# Tuning a nanobody against a bacterial HPt domain

The target, a bacterial HPt domain-containing protein: MASLSSEPRITAPALDRPIDLVHLSRVAFGDRALEREVLGLFMRQSAIQLDRLKGARTAQTFGVAAHTLKGSALGIGAQHVAIIAAEAEALAGQHDTAEAFEVLARLEARVAESHLYISQLLAGGH

The starting binder, a 113-residue nanobody: QVQLVESGGGLVQPGRSLRLSCAASGYIFSNSMMAWYRQAPGKQRELVASIFNPDRIYYADSVKGRFTISRDNGKNTVYLQMNSLKPEDTAVYYCNVGADPYWGQGTQVTVSS

Predicted starting complex, target first:
Amino acid sequence: MASLSSEPRITAPALDRPIDLVHLSRVAFGDRALEREVLGLFMRQSAIQLDRLKGARTAQTFGVAAHTLKGSALGIGAQHVAIIAAEAEALAGQHDTAEAFEVLARLEARVAESHLYISQLLAGGH
Amino acid sequence: QVQLVESGGGLVQPGRSLRLSCAASGYIFSNSMMAWYRQAPGKQRELVASIFNPDRIYYADSVKGRFTISRDNGKNTVYLQMNSLKPEDTAVYYCNVGADPYWGQGTQVTVSS
Repeated sequence: MASLSSEPRITAPALDRPIDLVHLSRVAFGDRALEREVLGLFMRQSAIQLDRLKGARTAQTFGVAAHTLKGSALGIGAQHVAIIAAEAEALAGQHDTAEAFEVLARLEARVAESHLYISQLLAGGH
Repeated sequence: QVQLVESGGGLVQPGRSLRLSCAASGYIFSNSMMAWYRQAPGKQRELVASIFNPDRIYYADSVKGRFTISRDNGKNTVYLQMNSLKPEDTAVYYCNVGADPYWGQGTQVTVSS
């Protein structure tokens, strides 16, 4: 069951954005061309790994895809995706449960959110 | 924005069947999760059945063997065939796509003598 947001009043604006731009700038050393390249790579890789998760029929396939997506998300500062990917990774032994299906639905939503945000960032560089 | 409209609920006797439909407006990826949830009075909303694609389907233990989820991507519609209905199936049934936090009004299913 999806929960309506009842999150505590944690004032972390970076956690409200799909991509933590401060983190991204730090890992790319302020190199805007590198930032744009890794954002594009994340869009492609996250879509691939999400499809693998949705089609996963074994704990191993599920766990590897979740782990890879988590690592990709952490690398660019996609914190919301990384948190949910870590939850999915922890559920690899339970990949056919209600909990796993609900985590994947939440993960799908966060990946889609990040893709929209990244597309806006890349378009804005014109 | 995807809008979802549930239909097909009603009052039925135990042992009877109902078929719920959920029509979505807007674009939905063919492998986005579509799901049916239910909420009985005084209880939390629970996942009843969900489908990513024909080969990846979940059913709650309480409905397995009695309920069948299916989707028609050409019509952007998800169905829930509910057979052998029991009083404990009484609830408001909601559909959802991709863990959308918005919940509509749902469709009431009442199983009673």

The site was mostly helical. One target segment supplied D51, K54 and R57, and another presented A98, F101, L104 and A105 beside the charged E102, R106 and E108. The nanobody met this surface with all three CDR loops and with framework residue L47. Numbering is sequential along each chain, with no antibody scheme applied.

All structures and binding changes here are computational predictions, not observations. Each variant was built from the best design so far, called the reference, and compared with it. Mutations always refer to the nanobody.

## CDR1 and its neighbours

The first variant was N31D/N53Y/Y58W. In CDR1, N31 hydrogen-bonded to target D51 and K54. In CDR2, N53 only grazed target K54, while Y58 rested on target T97, A98 and F101. On evaluation, this binder was predicted to bind far more weakly than the reference. It had no reliable pose, meaning that the model could not place it on the target with confidence. An aspartate beside target D51 may have been repelled, though either new ring could also have contributed.

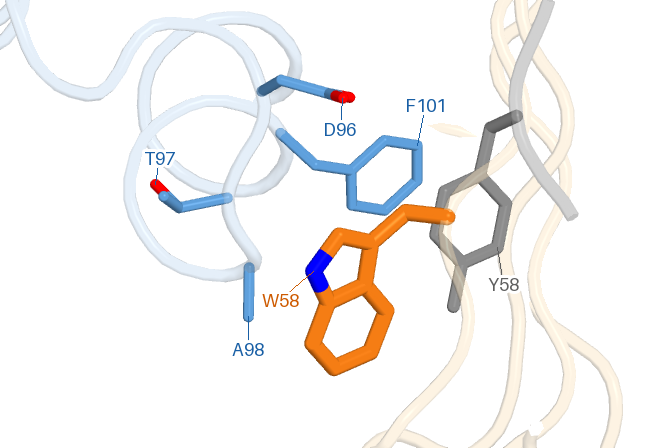
Y58W near target D96, T97, A98 and F101, with the old side chain in gray, the new one in orange and target residues in blue. Only one of the repeated predictions is pictured each time, with dashes for its possible hydrogen bonds; the text counts only contacts that most of the models share.

F29S replaced an aromatic CDR1 residue that had no lasting contact with the target. The variant was expected to show stronger binding than the reference, and it became the new reference. The serine made no lasting contact either, so the contacts did not explain the gain. An indirect effect on the shape of the loop was one possibility.

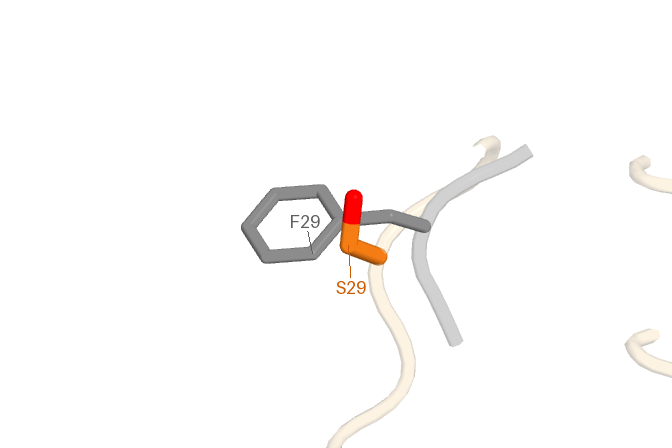
F29S, with no target residue close enough to be drawn.

## CDR3 beside the target helix

G98Y put a large side chain on a CDR3 glycine that only brushed target A105, E108 and A109. With this mutation, predicted binding got far worse. No dependable complex emerged, leaving no contacts to explain why. As the only mutation, tyrosine was responsible, but that said little about other side chains or other backgrounds.

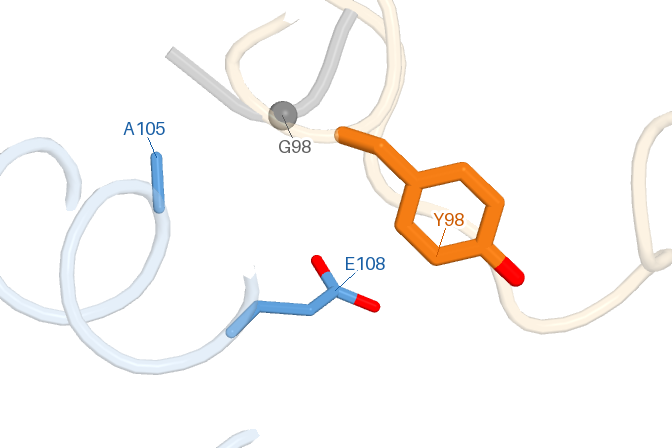
G98Y beside target A105 and E108.

## CDR2 and the surface around target K54 and F101

N31D/R56I/I57E changed N31 along with two CDR2 residues. In the reference, R56 hydrogen-bonded to the backbone of target K54, A56 and H95 and lay against K54, G55 and F101, whereas I57 hardly reached target F101. Modelled binding trailed far behind that of the reference, with no credible pose. Arginine can donate hydrogen bonds to several backbone carbonyls at once and isoleucine's side chain cannot, which offered one plausible cause among the three mutations.

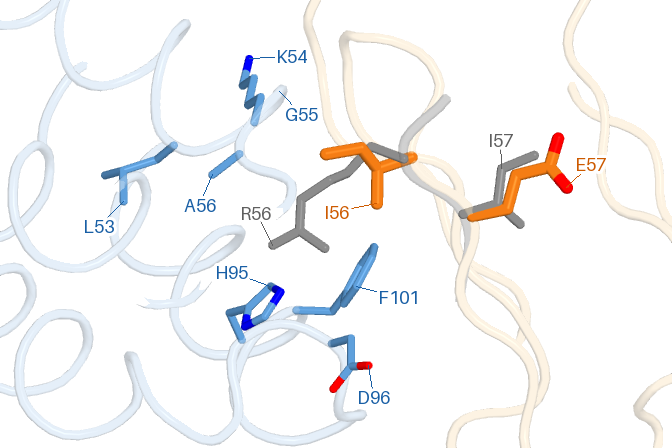
R56I/I57E laid onto the reference pose, near target K54, A56, H95, D96 and F101.

N31K/F52M/R56F altered the same asparagine and arginine, plus F52, whose ring sat against target K54, F101 and L104. This binder was computed to bind far more weakly than the reference and could not be placed with confidence. Lysine might have suited target D51, but it would also have approached the positive K54. Phenylalanine at 56 offered packing without the arginine's hydrogen bonds.

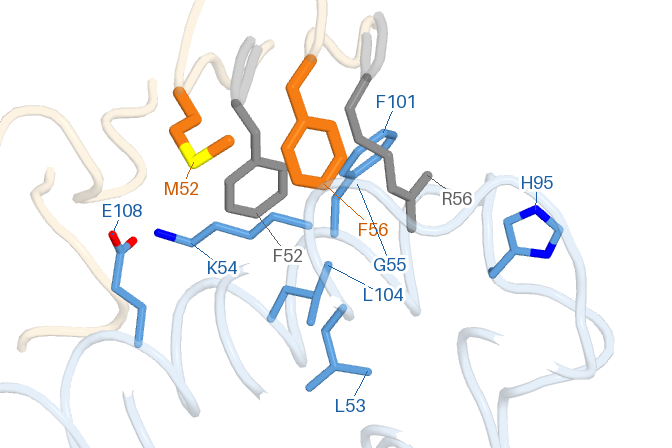
R56F/F52M near target K54, H95, F101 and L104.

M33Y/R56F/Y58Q changed three residues that all touched target F101. M33 also contacted target A105, and its backbone hydrogen-bonded to target E108. The variant was expected to show much weaker binding than the reference, and its position on the target was uncertain. Reshaping so much of the surface around F101 probably spoiled the fit, though no single mutation could be blamed.

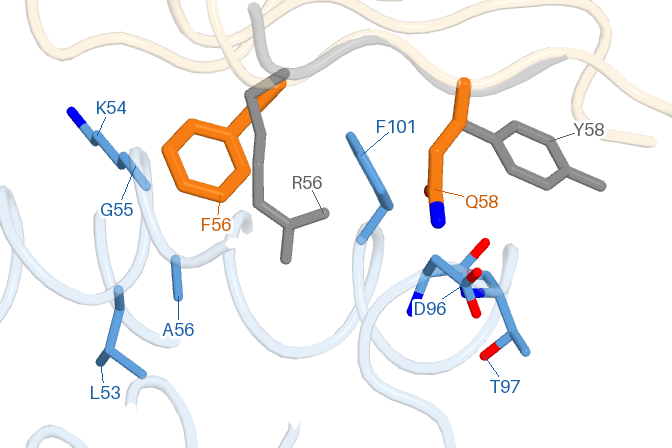
R56F/Y58Q laid onto the reference pose, near target K54, A56, D96, T97 and F101.

M33L/I57F/Y58R kept R56 but changed the methionine on target F101 and A105, the marginal I57, and the tyrosine on target T97, A98 and F101. Here, predicted binding got far worse, with no convincing pose. A flexible, charged arginine may have been a poor substitute for a flat ring on this largely nonpolar patch.

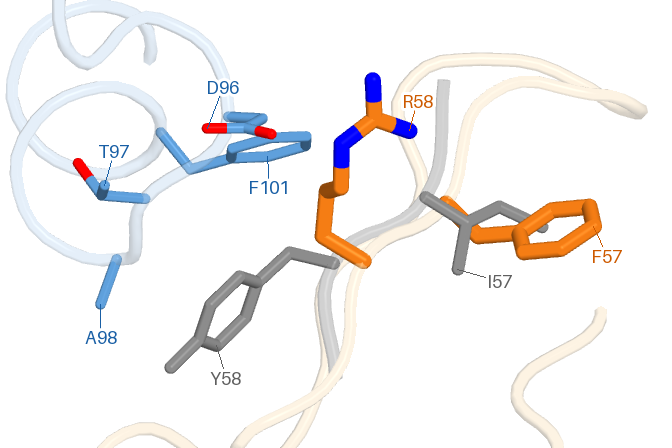
Y58R/I57F laid onto the reference pose, near target D96, T97, A98 and F101.

N31T/F52D/N53Y replaced three residues around target K54, of which F52 also reached target F101 and L104. Computed binding fell far short of the reference, and no trustworthy complex was found. Aspartate at 52 could in principle have paired with the lysine, but burying its charge against F101 and L104 was probably costly.

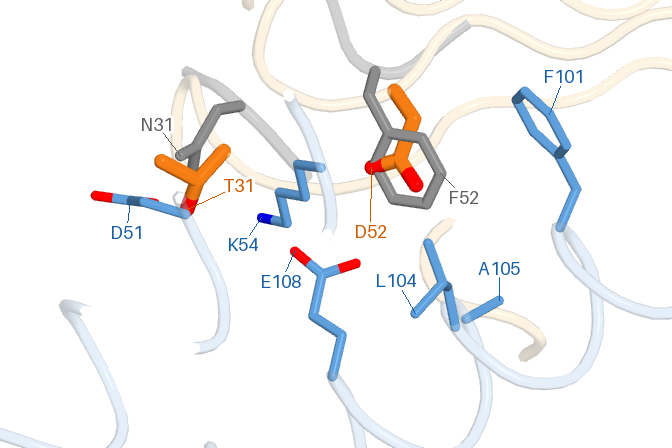
N31T/F52D laid onto the reference pose, near target D51, K54, F101 and L104.

## Contacts across the three loops

N31P/Y58W/G98D changed the asparagine bonded to target D51 and K54, the tyrosine on target F101, and the glycine near target E108. This binder was predicted to bind far more weakly than the reference, and it lacked a reliable pose. Proline has neither a side-chain amide nor a backbone NH to donate hydrogen bonds, and the new aspartate may have been repelled by E108.

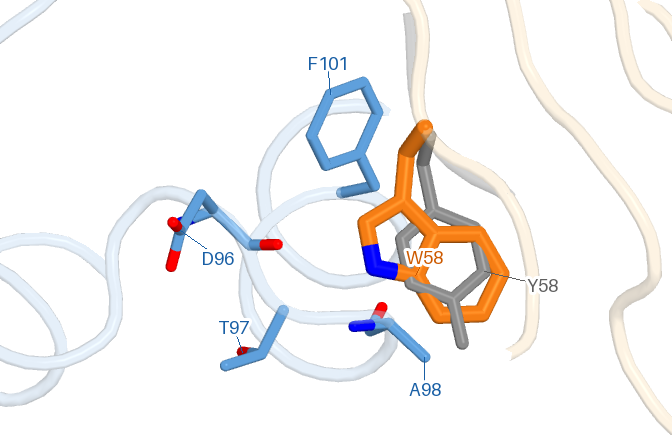
Y58W laid onto the reference pose, near target D96, T97, A98 and F101.

N31E/S32A/Y58F changed N31 again, removed the S32 hydroxyl that hydrogen-bonded to target E108, and took the hydroxyl off the ring lying on target T97, A98 and F101. The variant was expected to show far weaker binding than the reference. With no dependable pose, the cause stayed open, although glutamate, like aspartate, would have brought negative charge close to target D51.

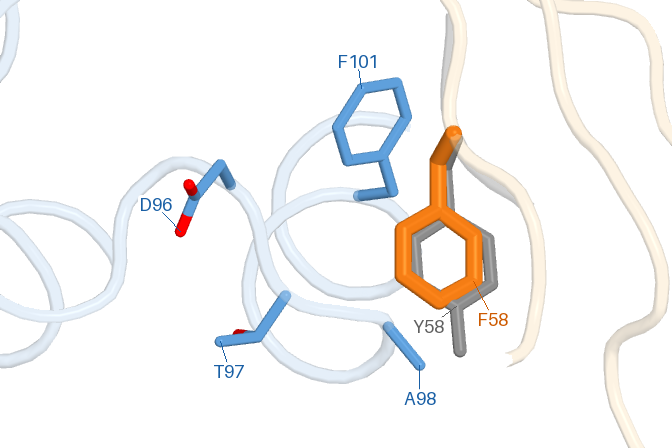
Y58F laid onto the reference pose, near target D96, T97, A98 and F101.

M33V/F52I/P101L replaced M33, on target F101 and A105, and F52, on target K54, F101 and L104. It also changed the nanobody's P101, a CDR3 residue without persistent contacts. With these mutations, predicted binding got far better, and the variant became the reference, still carrying F29S.

V33 now sat on target L104 and A105 and kept the backbone hydrogen bond to E108. I52 retained target K54 and F101, and the nanobody's L101 reached target A109. Unchanged residues also made new contacts: S50 met target F101, and D100 formed a salt bridge with target R110. R56 gained a hydrogen bond to the backbone of target L53 but stopped packing against K54. The compact, beta-branched side chains may have let the surfaces settle together while the loss of proline freed CDR3, but the credit belonged to the set.

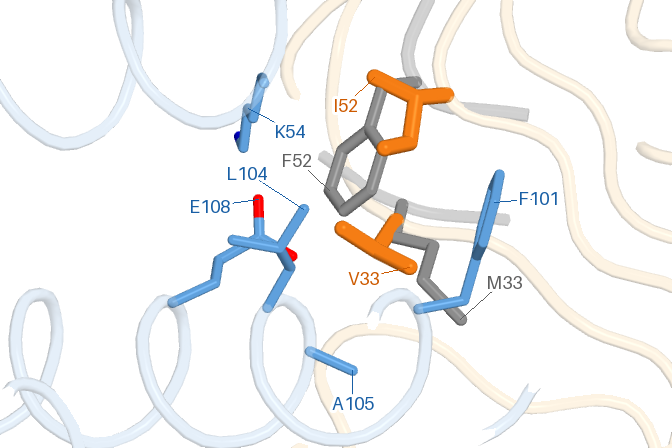
M33V/F52I near target K54, F101, L104, A105 and E108.

## The nanobody's side of the F101 patch

S50E changed the small CDR2 serine that now touched target F101. Modelled binding lagged far behind that of the reference, and the binder could not be confidently placed. This single mutation probably forced a larger, charged group against the aromatic ring, with the acidic target E102 nearby.

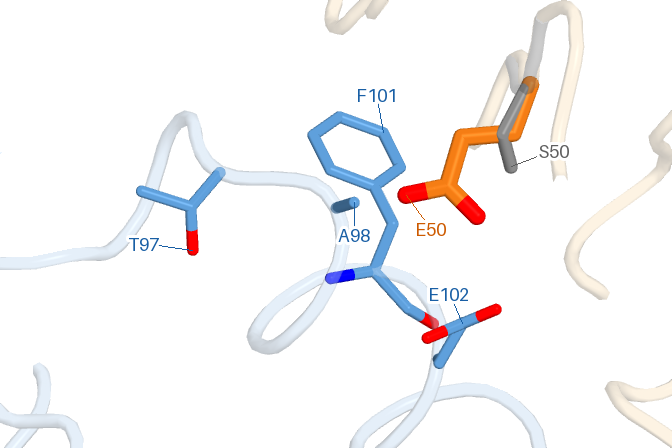
S50E laid onto the reference pose, near target T97, A98, F101 and E102.

N31Y/V33L/R56V replaced the asparagine bonded to target D51 and K54, the valine on target L104 and A105, and the arginine bonded to the backbone of target L53, K54 and H95. This binder was computed to bind far more weakly than the reference.

It adopted a different pose. Y31 lay on target A47, L50, D51 and E108 and hydrogen-bonded to E108 and, through a backbone bond, to H115. L33 moved to target H115, L116 and S119, and V56 to target A112 and L116. These new contacts apparently could not make up for the original arrangement.

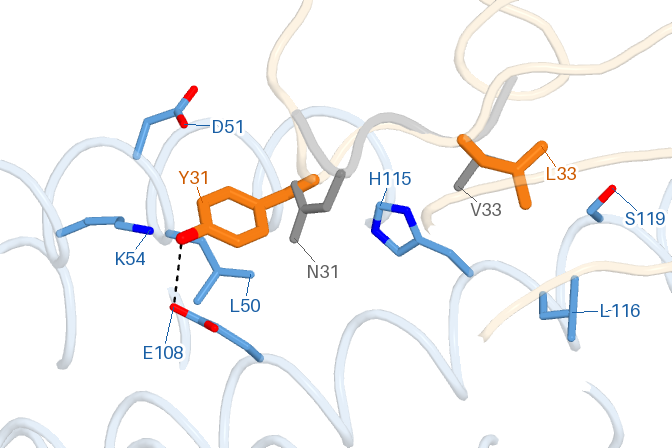
N31Y/V33L with the old binder laid onto the new pose, near target L50, D51, E108, H115, L116 and S119.

V33L/I52L/R56K kept the chemical class of three residues: V33 on target L104 and A105, I52 on target K54 and F101, and R56 along the target backbone. The variant was expected to show much weaker binding than the reference, and it gave no credible pose. Shape may have mattered as much as class, since leucine branches farther out than valine or isoleucine, and lysine lacks arginine's broad array of donors.

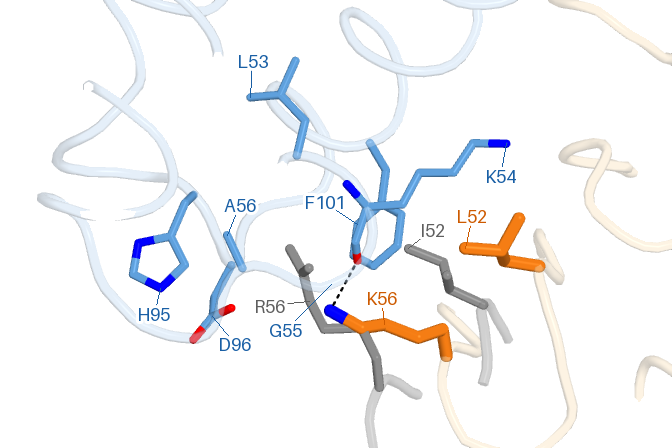
R56K/I52L near target L53, K54, H95, D96 and F101.

## The helix face around target E108 and A109

S32T/N53T/G98F changed the serine hydrogen-bonded to target E108, the asparagine grazing target K54, and the glycine brushing target A105, E108 and A109. Here, predicted binding got better, and the variant became the reference.

T32 leaned on target E108 in place of the hydrogen bond, and T53 had no stable contact. F98 spread over target E108, A109 and A112, while the nanobody's L101 added target E113. Alanines leave room on a helix for a ring to lie flat, so F98 plausibly helped, though it was not tested alone. The contrast with G98Y could have reflected the tyrosine hydroxyl or the other mutations now present.

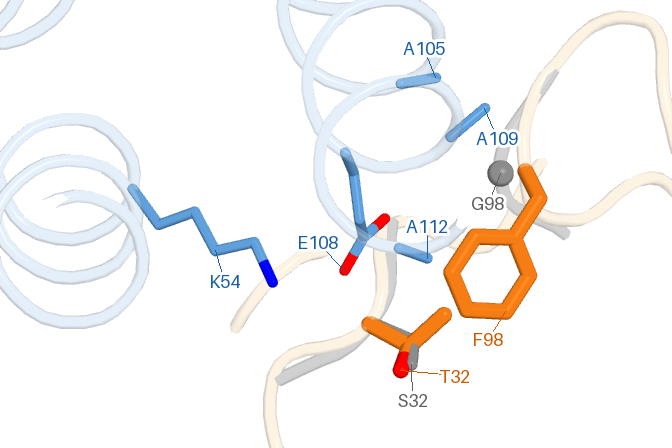
G98F/S32T near target K54, A105, E108, A109 and A112.

R56I/F98I/A99Q changed the arginine bonded to the target backbone, the ring on target E108, A109 and A112, and the alanine against target A105 and R106. Predicted binding trailed far behind that of the reference, with no reliable pose. Lost hydrogen bonds at 56, a smaller contact surface at 98 and crowding at 99 were all possible causes.

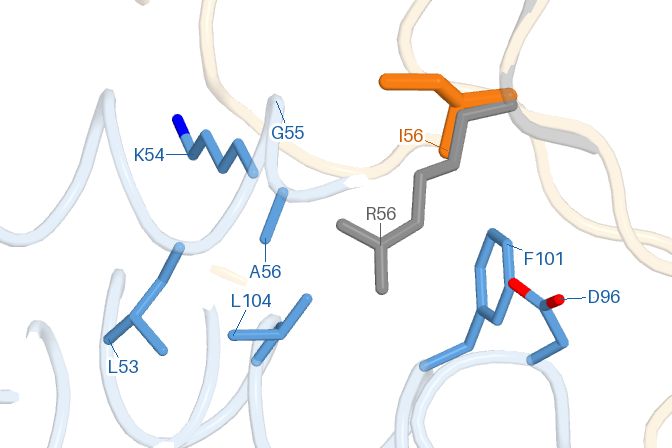
R56I laid onto the reference pose, near target L53, K54, A56, D96 and F101.

## What this target wants from a binder

The best design carried F29S/S32T/M33V/F52I/N53T/G98F/P101L: QVQLVESGGGLVQPGRSLRLSCAASGYISSNTVMAWYRQAPGKQRELVASIITPDRIYYADSVKGRFTISRDNGKNTVYLQMNSLKPEDTAVYYCNVFADLYWGQGTQVTVSS

It was predicted to bind far better than the starting nanobody, with a confidently modelled interface. Its contacts also included a hydrogen bond from framework Y37 to target E102 and a salt bridge from D55 to target R57.

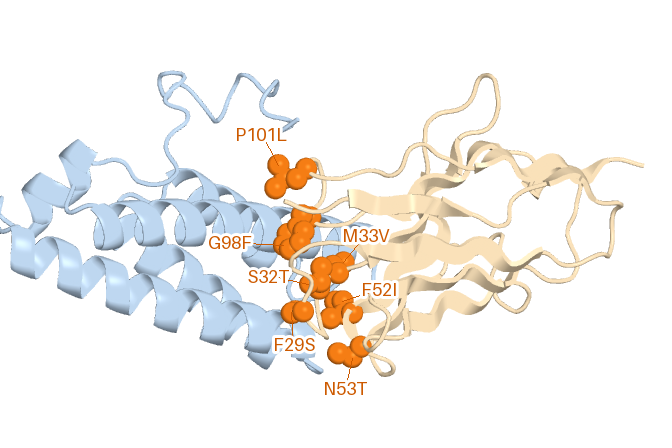
The whole final complex, with the target in pale blue, the binder in pale orange and side chains that differ from the start as orange spheres.

The predictions favored a close-fitting cover for target F101, L104 and A105, made of beta-branched V33 and I52, small S50 and aromatic Y58. Along the same helix, they favored a small A99, the nonpolar F98 and L101 over target A109, and an acidic D100 facing target R110.

They also favored keeping N31 to hydrogen-bond with target D51 and K54, and R56 to engage the target backbone. Every variant that replaced N31, R56 or Y58 ranked far lower, although each carried other mutations too. Away from the contacts, serine was preferred to phenylalanine at 29.

The clearest things to avoid were glutamate at 50 and, at least in the earlier background, tyrosine at 98. More tentatively, the predictions argued against charge at 31, 52 or 58, and against assuming that a chemically similar side chain would fit as well.